User: The patch of the bacterial ribonuclease VapC considered here poses a mixed chemical problem. Tryptophan, tyrosine and aliphatic side chains lie among acids and arginines, so an antibody has to bury greasy surface without stranding charge. These are the sequences.

Target, VapC: MIGLDTNVLARYYVADTADAESARQREAARRLIDSGAPLAVSKTALLELEWVMRGYYEFDPGRILRALRHLLALPYVEIEDRAAVEAALSHYESGLDFADAMHHAAYRQCRAMATFDDRRFARRAKRMGLTPPVVQPT
Starting antibody, heavy then light variable domain: VH: QVQLVQSGAEVKKPGASVKVSCKASGYTSRFSIMHWVRQAPGQGLEWMGEIFDPLNKINYNEKFNTRVTMTRDTSTSTVYMELSSLRSEDTAVYYCVLTFKSLSGIRSDYWGQGTTVTVSS VL: DIQLTQSPSFLSASVGDRVTITCSASTSRNRREWYQQKPGKAPKLLIYTRDKLASGVPSRFSGSGSGTEFTLTISSLQPEDFATYYCHQSQAGNSTFGQGTKLEIK

What does the starting interface look like?

Expert: Every structure and every outcome discussed here is computed; nothing has been measured, so real binding is unknown. Residues are numbered sequentially along each chain, not by an antibody scheme.

In the model, heavy-chain CDR-H2 does much of the work. Heavy F52 packs on the target's W51, V52 and Y56, L55 on its N7, A10 and V52, and K57 pairs with its D16 and D19. Heavy E50 and N59 hydrogen-bond to the target's Y56. From CDR-H1, R30 pairs with the target's E48, and F31 and I33 add packing. On the light chain, R31 pairs with the target's E58 and A92 touches its Y56 and Y57.

User: Start in CDR-H2. Is heavy F52→M harmful or helpful to the complex with the target?

Expert: Neither; it is predicted to be roughly neutral, and the working design keeps F52. M52 still packs on the target's V52 and Y56 but loses W51, while neighbouring heavy P54 picks up T6 and V52. Methionine is also hydrophobic and of similar size, which probably explains the small effect.

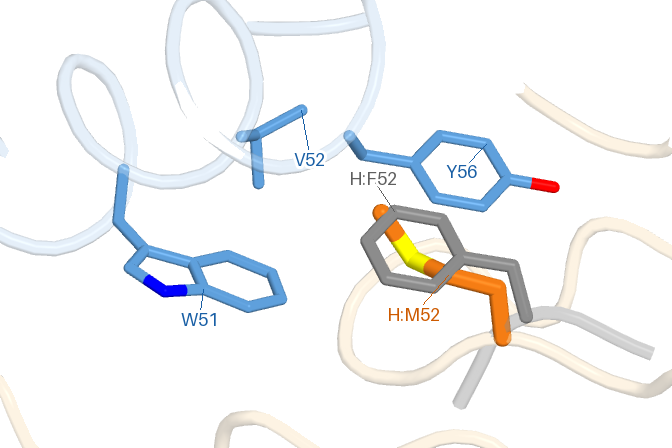
Heavy F52→M, with the old side chain in gray, the new one in orange and the target's W51, V52 and Y56 in blue. The close-ups each come from a single predicted structure, whose polar contacts are dashed; the text follows the consensus of the predictions, so the two can differ.

User: Is binding gained or reduced with heavy K57→L, also in CDR-H2?

Expert: Gained, according to the prediction, and L57 joins the working design. K57 had salt bridges with the target's D16 and D19; L57 gives them up and packs on N7 instead. The whole binder shifts, bringing heavy F31 onto the target's G55 and Y56 and P54 onto W51. Leucine costs less than a charged lysine to pull out of water, a plausible reason the trade pays.

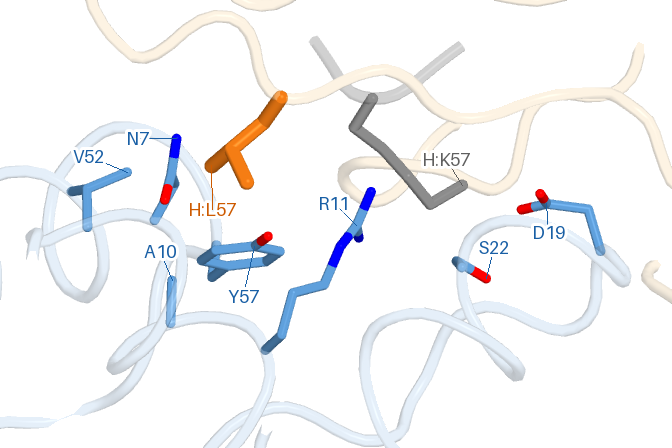
Heavy K57→L, with the target's N7, A10, R11, D19, S22, V52 and Y57.

User: Now three heavy-chain mutations together: F31→M in CDR-H1, with E50→L and F52→M in CDR-H2. Does this variant hurt the binder's binding?

Expert: Yes, it is predicted to hurt binding, so none of the three is kept. F31 packed on the target's W51, G55 and Y56; M31 touches E48 and W51. E50 hydrogen-bonded to Y56, whereas L50 can only pack on it. M52 retains Y56 but loses W51 and V52. The missing hydrogen bond may contribute, since leucine's side chain cannot form one, but the variant doesn't separate the three effects.

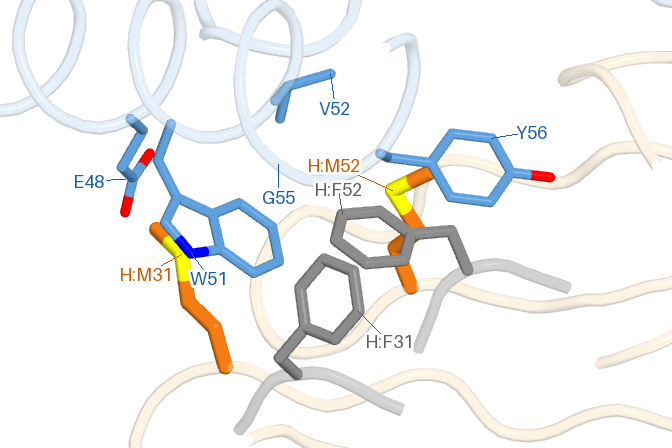
Heavy F31→M and F52→M, with the target's E48, W51, V52, G55 and Y56.

User: Assess whether a variant with heavy I33→W (CDR-H1), heavy I58→E (CDR-H2) and light R31→F (CDR-L1) is likely to gain or lose affinity for the target.

Expert: Likely to lose affinity, and by a large margin in the prediction; the working design stands. Heavy I33 packed on the target's Y56, and I58 made a backbone hydrogen bond to R11. Light R31 paired with E58 and hydrogen-bonded to the backbone of G55 and Y56. The variant's placement is too uncertain to read new contacts from. Phenylalanine can't replace arginine's charge or hydrogen bonds, which may be part of the loss, though the mutations can't be told apart.

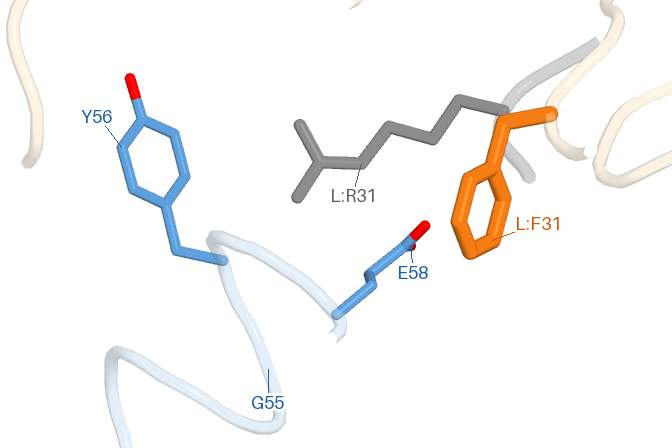
Light R31→F, laid onto the earlier design's pose, with the target's G55, Y56 and E58.

User: Is the combination of heavy P54→L (CDR-H2), light R29→S and light R31→K (both CDR-L1) harmful or helpful?

Expert: Helpful, by prediction, and all three mutations enter the working design. P54 touched only the target's W51; L54 reaches T6, W51 and V52. Light R29 had no steady contact, while S29 hydrogen-bonds to E58. K31 keeps the side-chain hydrogen bonds to the backbone of G55 and Y56, though packing replaces the salt bridge with E58. The binder also shifts, letting heavy R30 pair with the target's D5 and L55's backbone hydrogen-bond to R11. Leucine's larger greasy surface may help at 54, but the gain belongs to the set.

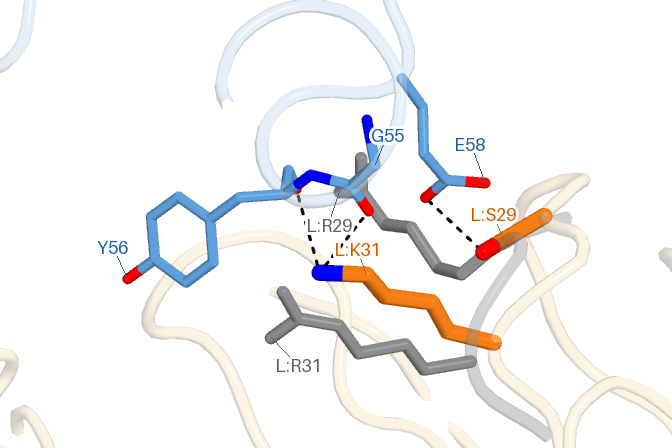
Light R31→K and R29→S, with the old binder laid onto the new pose and the target's G55, Y56 and E58.

User: Is binding gained or reduced with heavy N56→Q (CDR-H2) plus light N30→Y (CDR-L1)?

Expert: Reduced, in the model's estimate, so both asparagines stay. Heavy N56 made a backbone hydrogen bond to the target's R11; Q56 only grazes N7 and R11. Light N30's backbone bonded to E58, whereas Y30 packs on E58 and uses its side chain to bond to the backbone of R54 and G55. Elsewhere, heavy L103 leaves W51 and light K31 leaves Y56. The larger side chains may disturb a close fit, but which one matters more is unresolved.

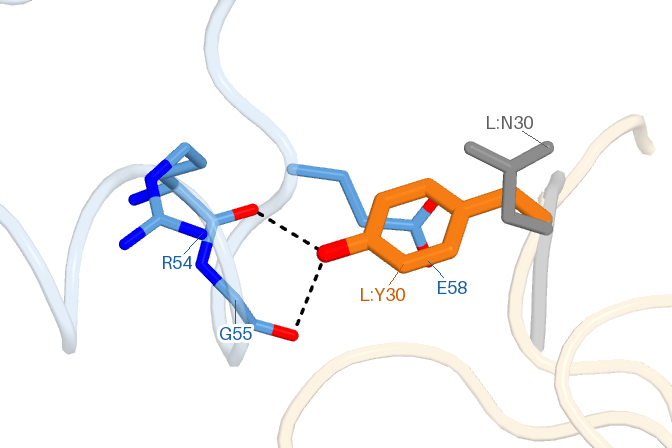
Light N30→Y, with the target's R54, G55 and E58.

User: Turn to CDR-H3. Does pairing heavy F100→L with heavy K101→F hurt binding?

Expert: No, the prediction is that it helps, and both mutations are carried forward. Residue 100 has no steady target contact before or after. K101 merely brushed the target's W51, while F101 packs on it. Heavy L103 also reaches A99, although L54 loses W51 and light K31 loses Y56. An uncharged aromatic ring probably suits tryptophan better than lysine does, but the two mutations were not tested apart.

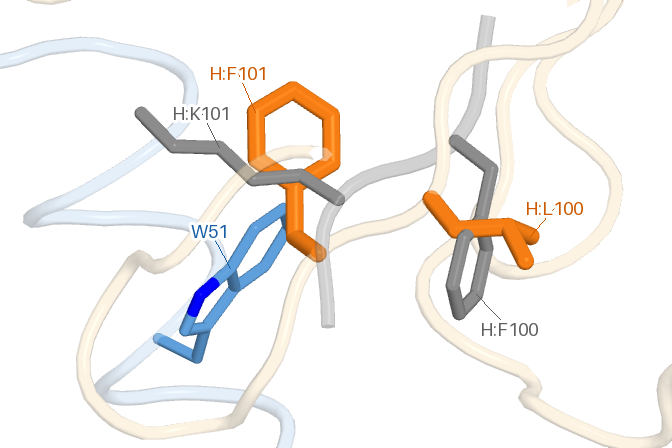
Heavy K101→F and F100→L, with the target's W51.

User: Assess whether heavy L55→R (CDR-H2), S102→A and L103→P (both CDR-H3) together are likely to gain or lose affinity.

Expert: Likely to lose affinity, with a large predicted drop; the working design is unchanged. L55 packed on the target's V52, Y56 and Y57 and made a backbone hydrogen bond to R11. S102 lightly touched W51, and L103 packed on W51 and A99. No reliable arrangement emerges for the variant, so its contacts can't be compared. Placing arginine's charge where leucine was buried, near the target's own R11, is a likely problem, but not a proven sole cause.

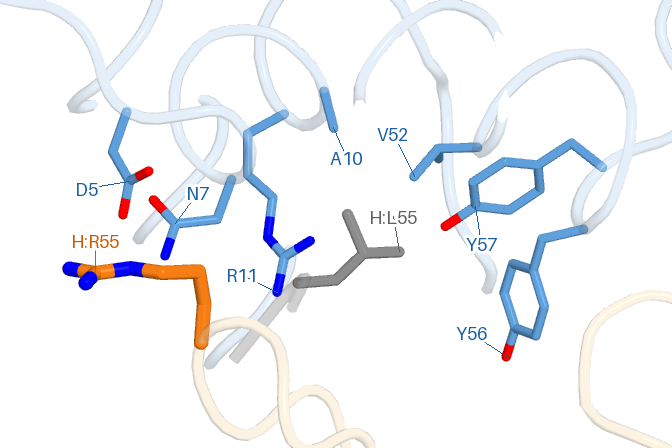
Heavy L55→R, laid onto the earlier design's pose, with the target's D5, N7, A10, R11, V52, Y56 and Y57.

User: Is heavy F31→L (CDR-H1) with heavy S102→T (CDR-H3) harmful or helpful to the complex?

Expert: Helpful, as predicted, and both mutations are adopted. F31 packed on the target's E48 and W51; L31 keeps W51 alone. S102 had only a marginal contact with W51, whereas T102 makes a backbone hydrogen bond to it. Heavy L57 now packs on Y56 and L103 on L47. Leucine is smaller yet still greasy, so it may fit W51 well enough, but the pair shares the credit.

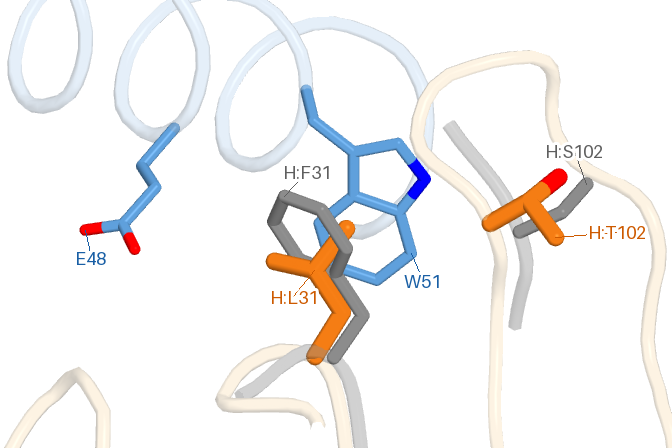
Heavy F31→L and S102→T, with the target's E48 and W51.

User: Back to a single mutation in CDR-H2: is binding gained or reduced with heavy F52→Y?

Expert: Reduced, and the predicted loss is large, so F52 remains. F52 packed on the target's W51 and Y56; Y52 keeps only Y56. Heavy L54 gains V52 and N56 gains N7, but L57 loses Y56 and light K31 loses its bond to the backbone of G55. Tyrosine's added hydroxyl shows no hydrogen bond to the target here, so burying that polar group may carry a cost.

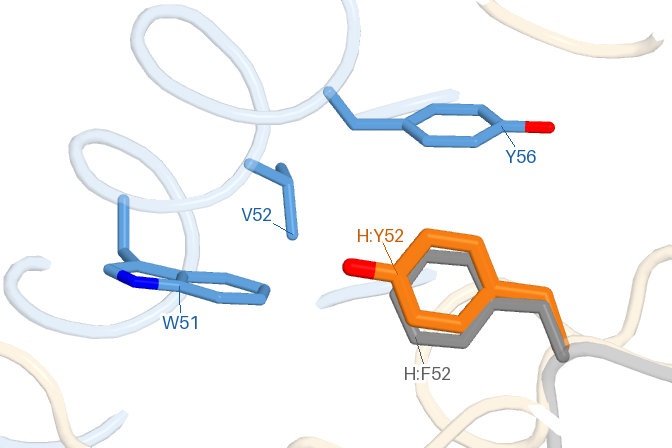
Heavy F52→Y, with the target's W51, V52 and Y56.

User: Does changing heavy R30→K and L31→V, both in CDR-H1, hurt binding?

Expert: Yes, it is expected to hurt binding, and the working design keeps R30 and L31. R30 formed salt bridges with the target's D5 and E48; K30 barely meets E48. V31 still packs on W51. Heavy L103 gains W51, while L55 loses Y56. The lost charge pairing is a reasonable suspect, though valine's smaller size could also matter.

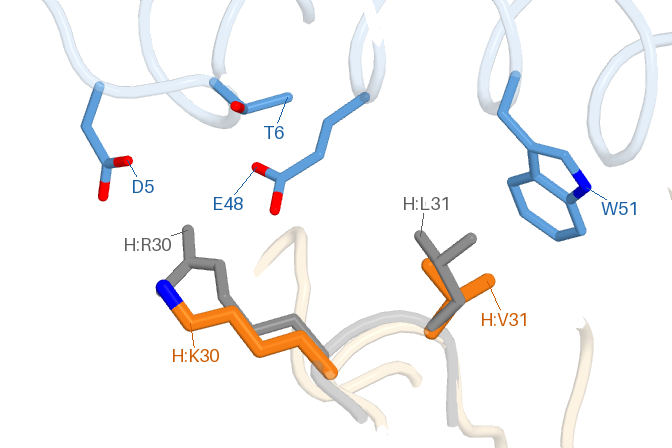
Heavy R30→K and L31→V, with the target's D5, T6, E48 and W51.

User: Assess whether heavy G105→K (CDR-H3) with light S29→T (CDR-L1) is likely to gain or lose affinity.

Expert: Likely to lose affinity, on the computed evidence; neither mutation is kept. G105 had only slight contact with the target's W51. K105 forms a salt bridge with D97 but also lies against R54, another positive charge. Light S29 hydrogen-bonded to E58, and T29 has no steady contact. Repulsion between K105 and R54 may offset the new salt bridge, with the lost light-chain bond a second candidate.

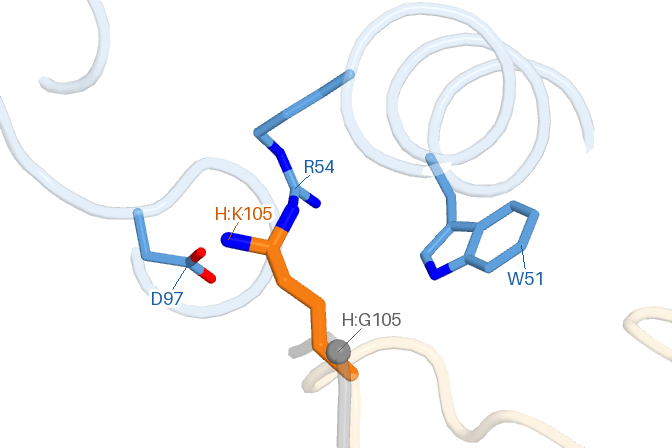
Heavy G105→K, with the target's W51, R54 and D97.

User: Is a variant with heavy F52→M and L55→F in CDR-H2 and G105→R in CDR-H3 harmful or helpful?

Expert: Harmful, with a large predicted penalty, so the working design holds. M52 loses the target's W51. F55 gains N7, A10 and R11 but gives up Y56 and the backbone hydrogen bond to R11. R105 pairs with the target's E50 and D97 while crowding its R54. Elsewhere, heavy N59 loses Y56 and T102 loses its bond to W51. Phenylalanine's extra bulk may upset the fit at 55, but the three effects remain entangled.

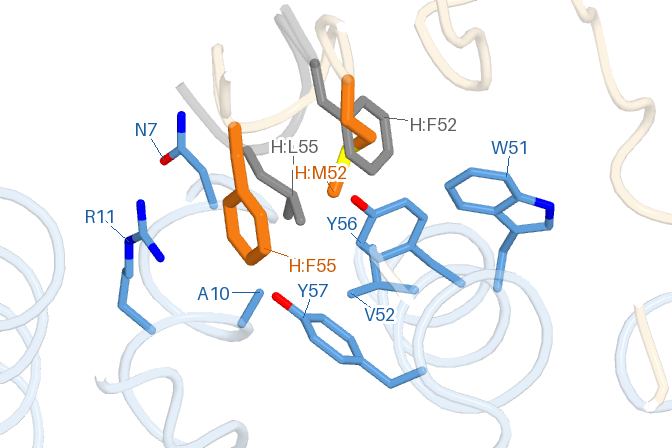
Heavy L55→F and F52→M, with the target's N7, A10, R11, W51, V52, Y56 and Y57.

User: Is binding gained or reduced with heavy F101→L and L103→F (CDR-H3) plus light A92→T (CDR-L3)?

Expert: Reduced, and strongly so in the prediction; all three are dropped. Yet L101 still packs on the target's W51. F103 loses A99 but adds E48 and W51 while keeping L47 and its backbone bond to R54. T92 retains Y56 and Y57 and adds a side-chain hydrogen bond to the backbone of Y56. These contacts don't explain the size of the loss.

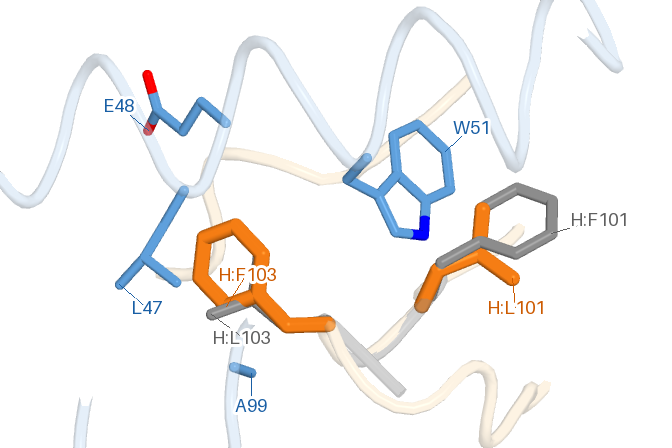
Heavy L103→F and F101→L, with the target's L47, E48, W51 and A99.

User: One more: does combining heavy L57→S (CDR-H2), heavy F101→R (CDR-H3) and light N30→R (CDR-L1) hurt binding?

Expert: Yes, the prediction is that it hurts binding, and the working design stays put. L57 packed on the target's Y56; S57 only skims R11. R101 still packs on W51, and light R30 keeps the backbone bond to E58. Heavy L54 gains V52, but L55, N59 and T102 lose their hydrogen bonds to R11, Y56 and W51. Serine is too short and polar to replace leucine's greasy contact, a likely contributor among three changes.

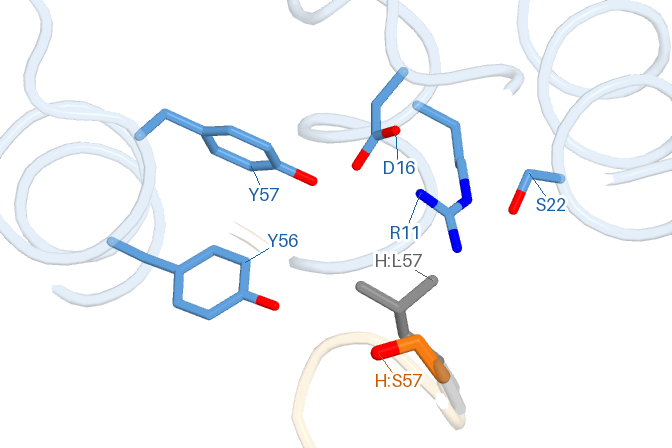
Heavy L57→S, with the target's R11, D16, S22, Y56 and Y57.

User: Which design ends up best?

Expert: The one completed by heavy F31→L and S102→T, predicted to be far better than the start. It carries heavy F31→L, P54→L, K57→L, F100→L, K101→F and S102→T, plus light R29→S and R31→K.

Final antibody, heavy then light variable domain: VH: QVQLVQSGAEVKKPGASVKVSCKASGYTSRLSIMHWVRQAPGQGLEWMGEIFDLLNLINYNEKFNTRVTMTRDTSTSTVYMELSSLRSEDTAVYYCVLTLFTLSGIRSDYWGQGTTVTVSS VL: DIQLTQSPSFLSASVGDRVTITCSASTSSNKREWYQQKPGKAPKLLIYTRDKLASGVPSRFSGSGSGTEFTLTISSLQPEDFATYYCHQSQAGNSTFGQGTKLEIK

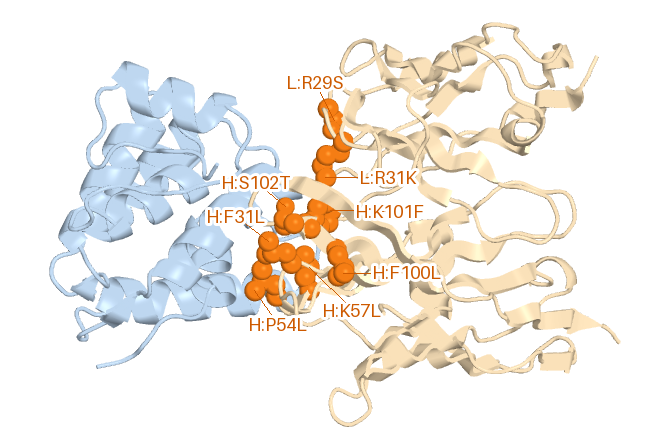
The whole final complex, with the target in pale blue, the binder in pale orange and the side chains that differ from the start as orange spheres.

User: So what does this target want from a binder?

Expert: The predictions favor a greasy heavy-chain surface against the target's W51, V52 and Y56, edged by a few well-placed polar groups. The clearest lessons come from single mutations. Position 52 wants phenylalanine: tyrosine is strongly disfavored, and methionine, neutral alone in the starting design, appears only in losing combinations later. Position 57 favors leucine over lysine, despite the lost salt bridges.

Other lessons come from combinations and are more tentative. Leucine is favored at heavy 31, 54 and 55, phenylalanine at 101, and leucine at 103. At the edges, heavy R30 serves the target's D5 and E48, while heavy E50 and N59 hydrogen-bond to its Y56. Light S29, N30 and K31 suit the stretch from G55 to E58.

Avoid burying new charge or unpaired polar groups in the greasy centre, and be wary of a positive charge at heavy 105, beside the target's R54. Above all, don't judge a variant by its contacts alone: K57→L sheds salt bridges and is predicted to improve, while the CDR-H3 variant with A92→T keeps most of its contacts and is predicted to fall far behind.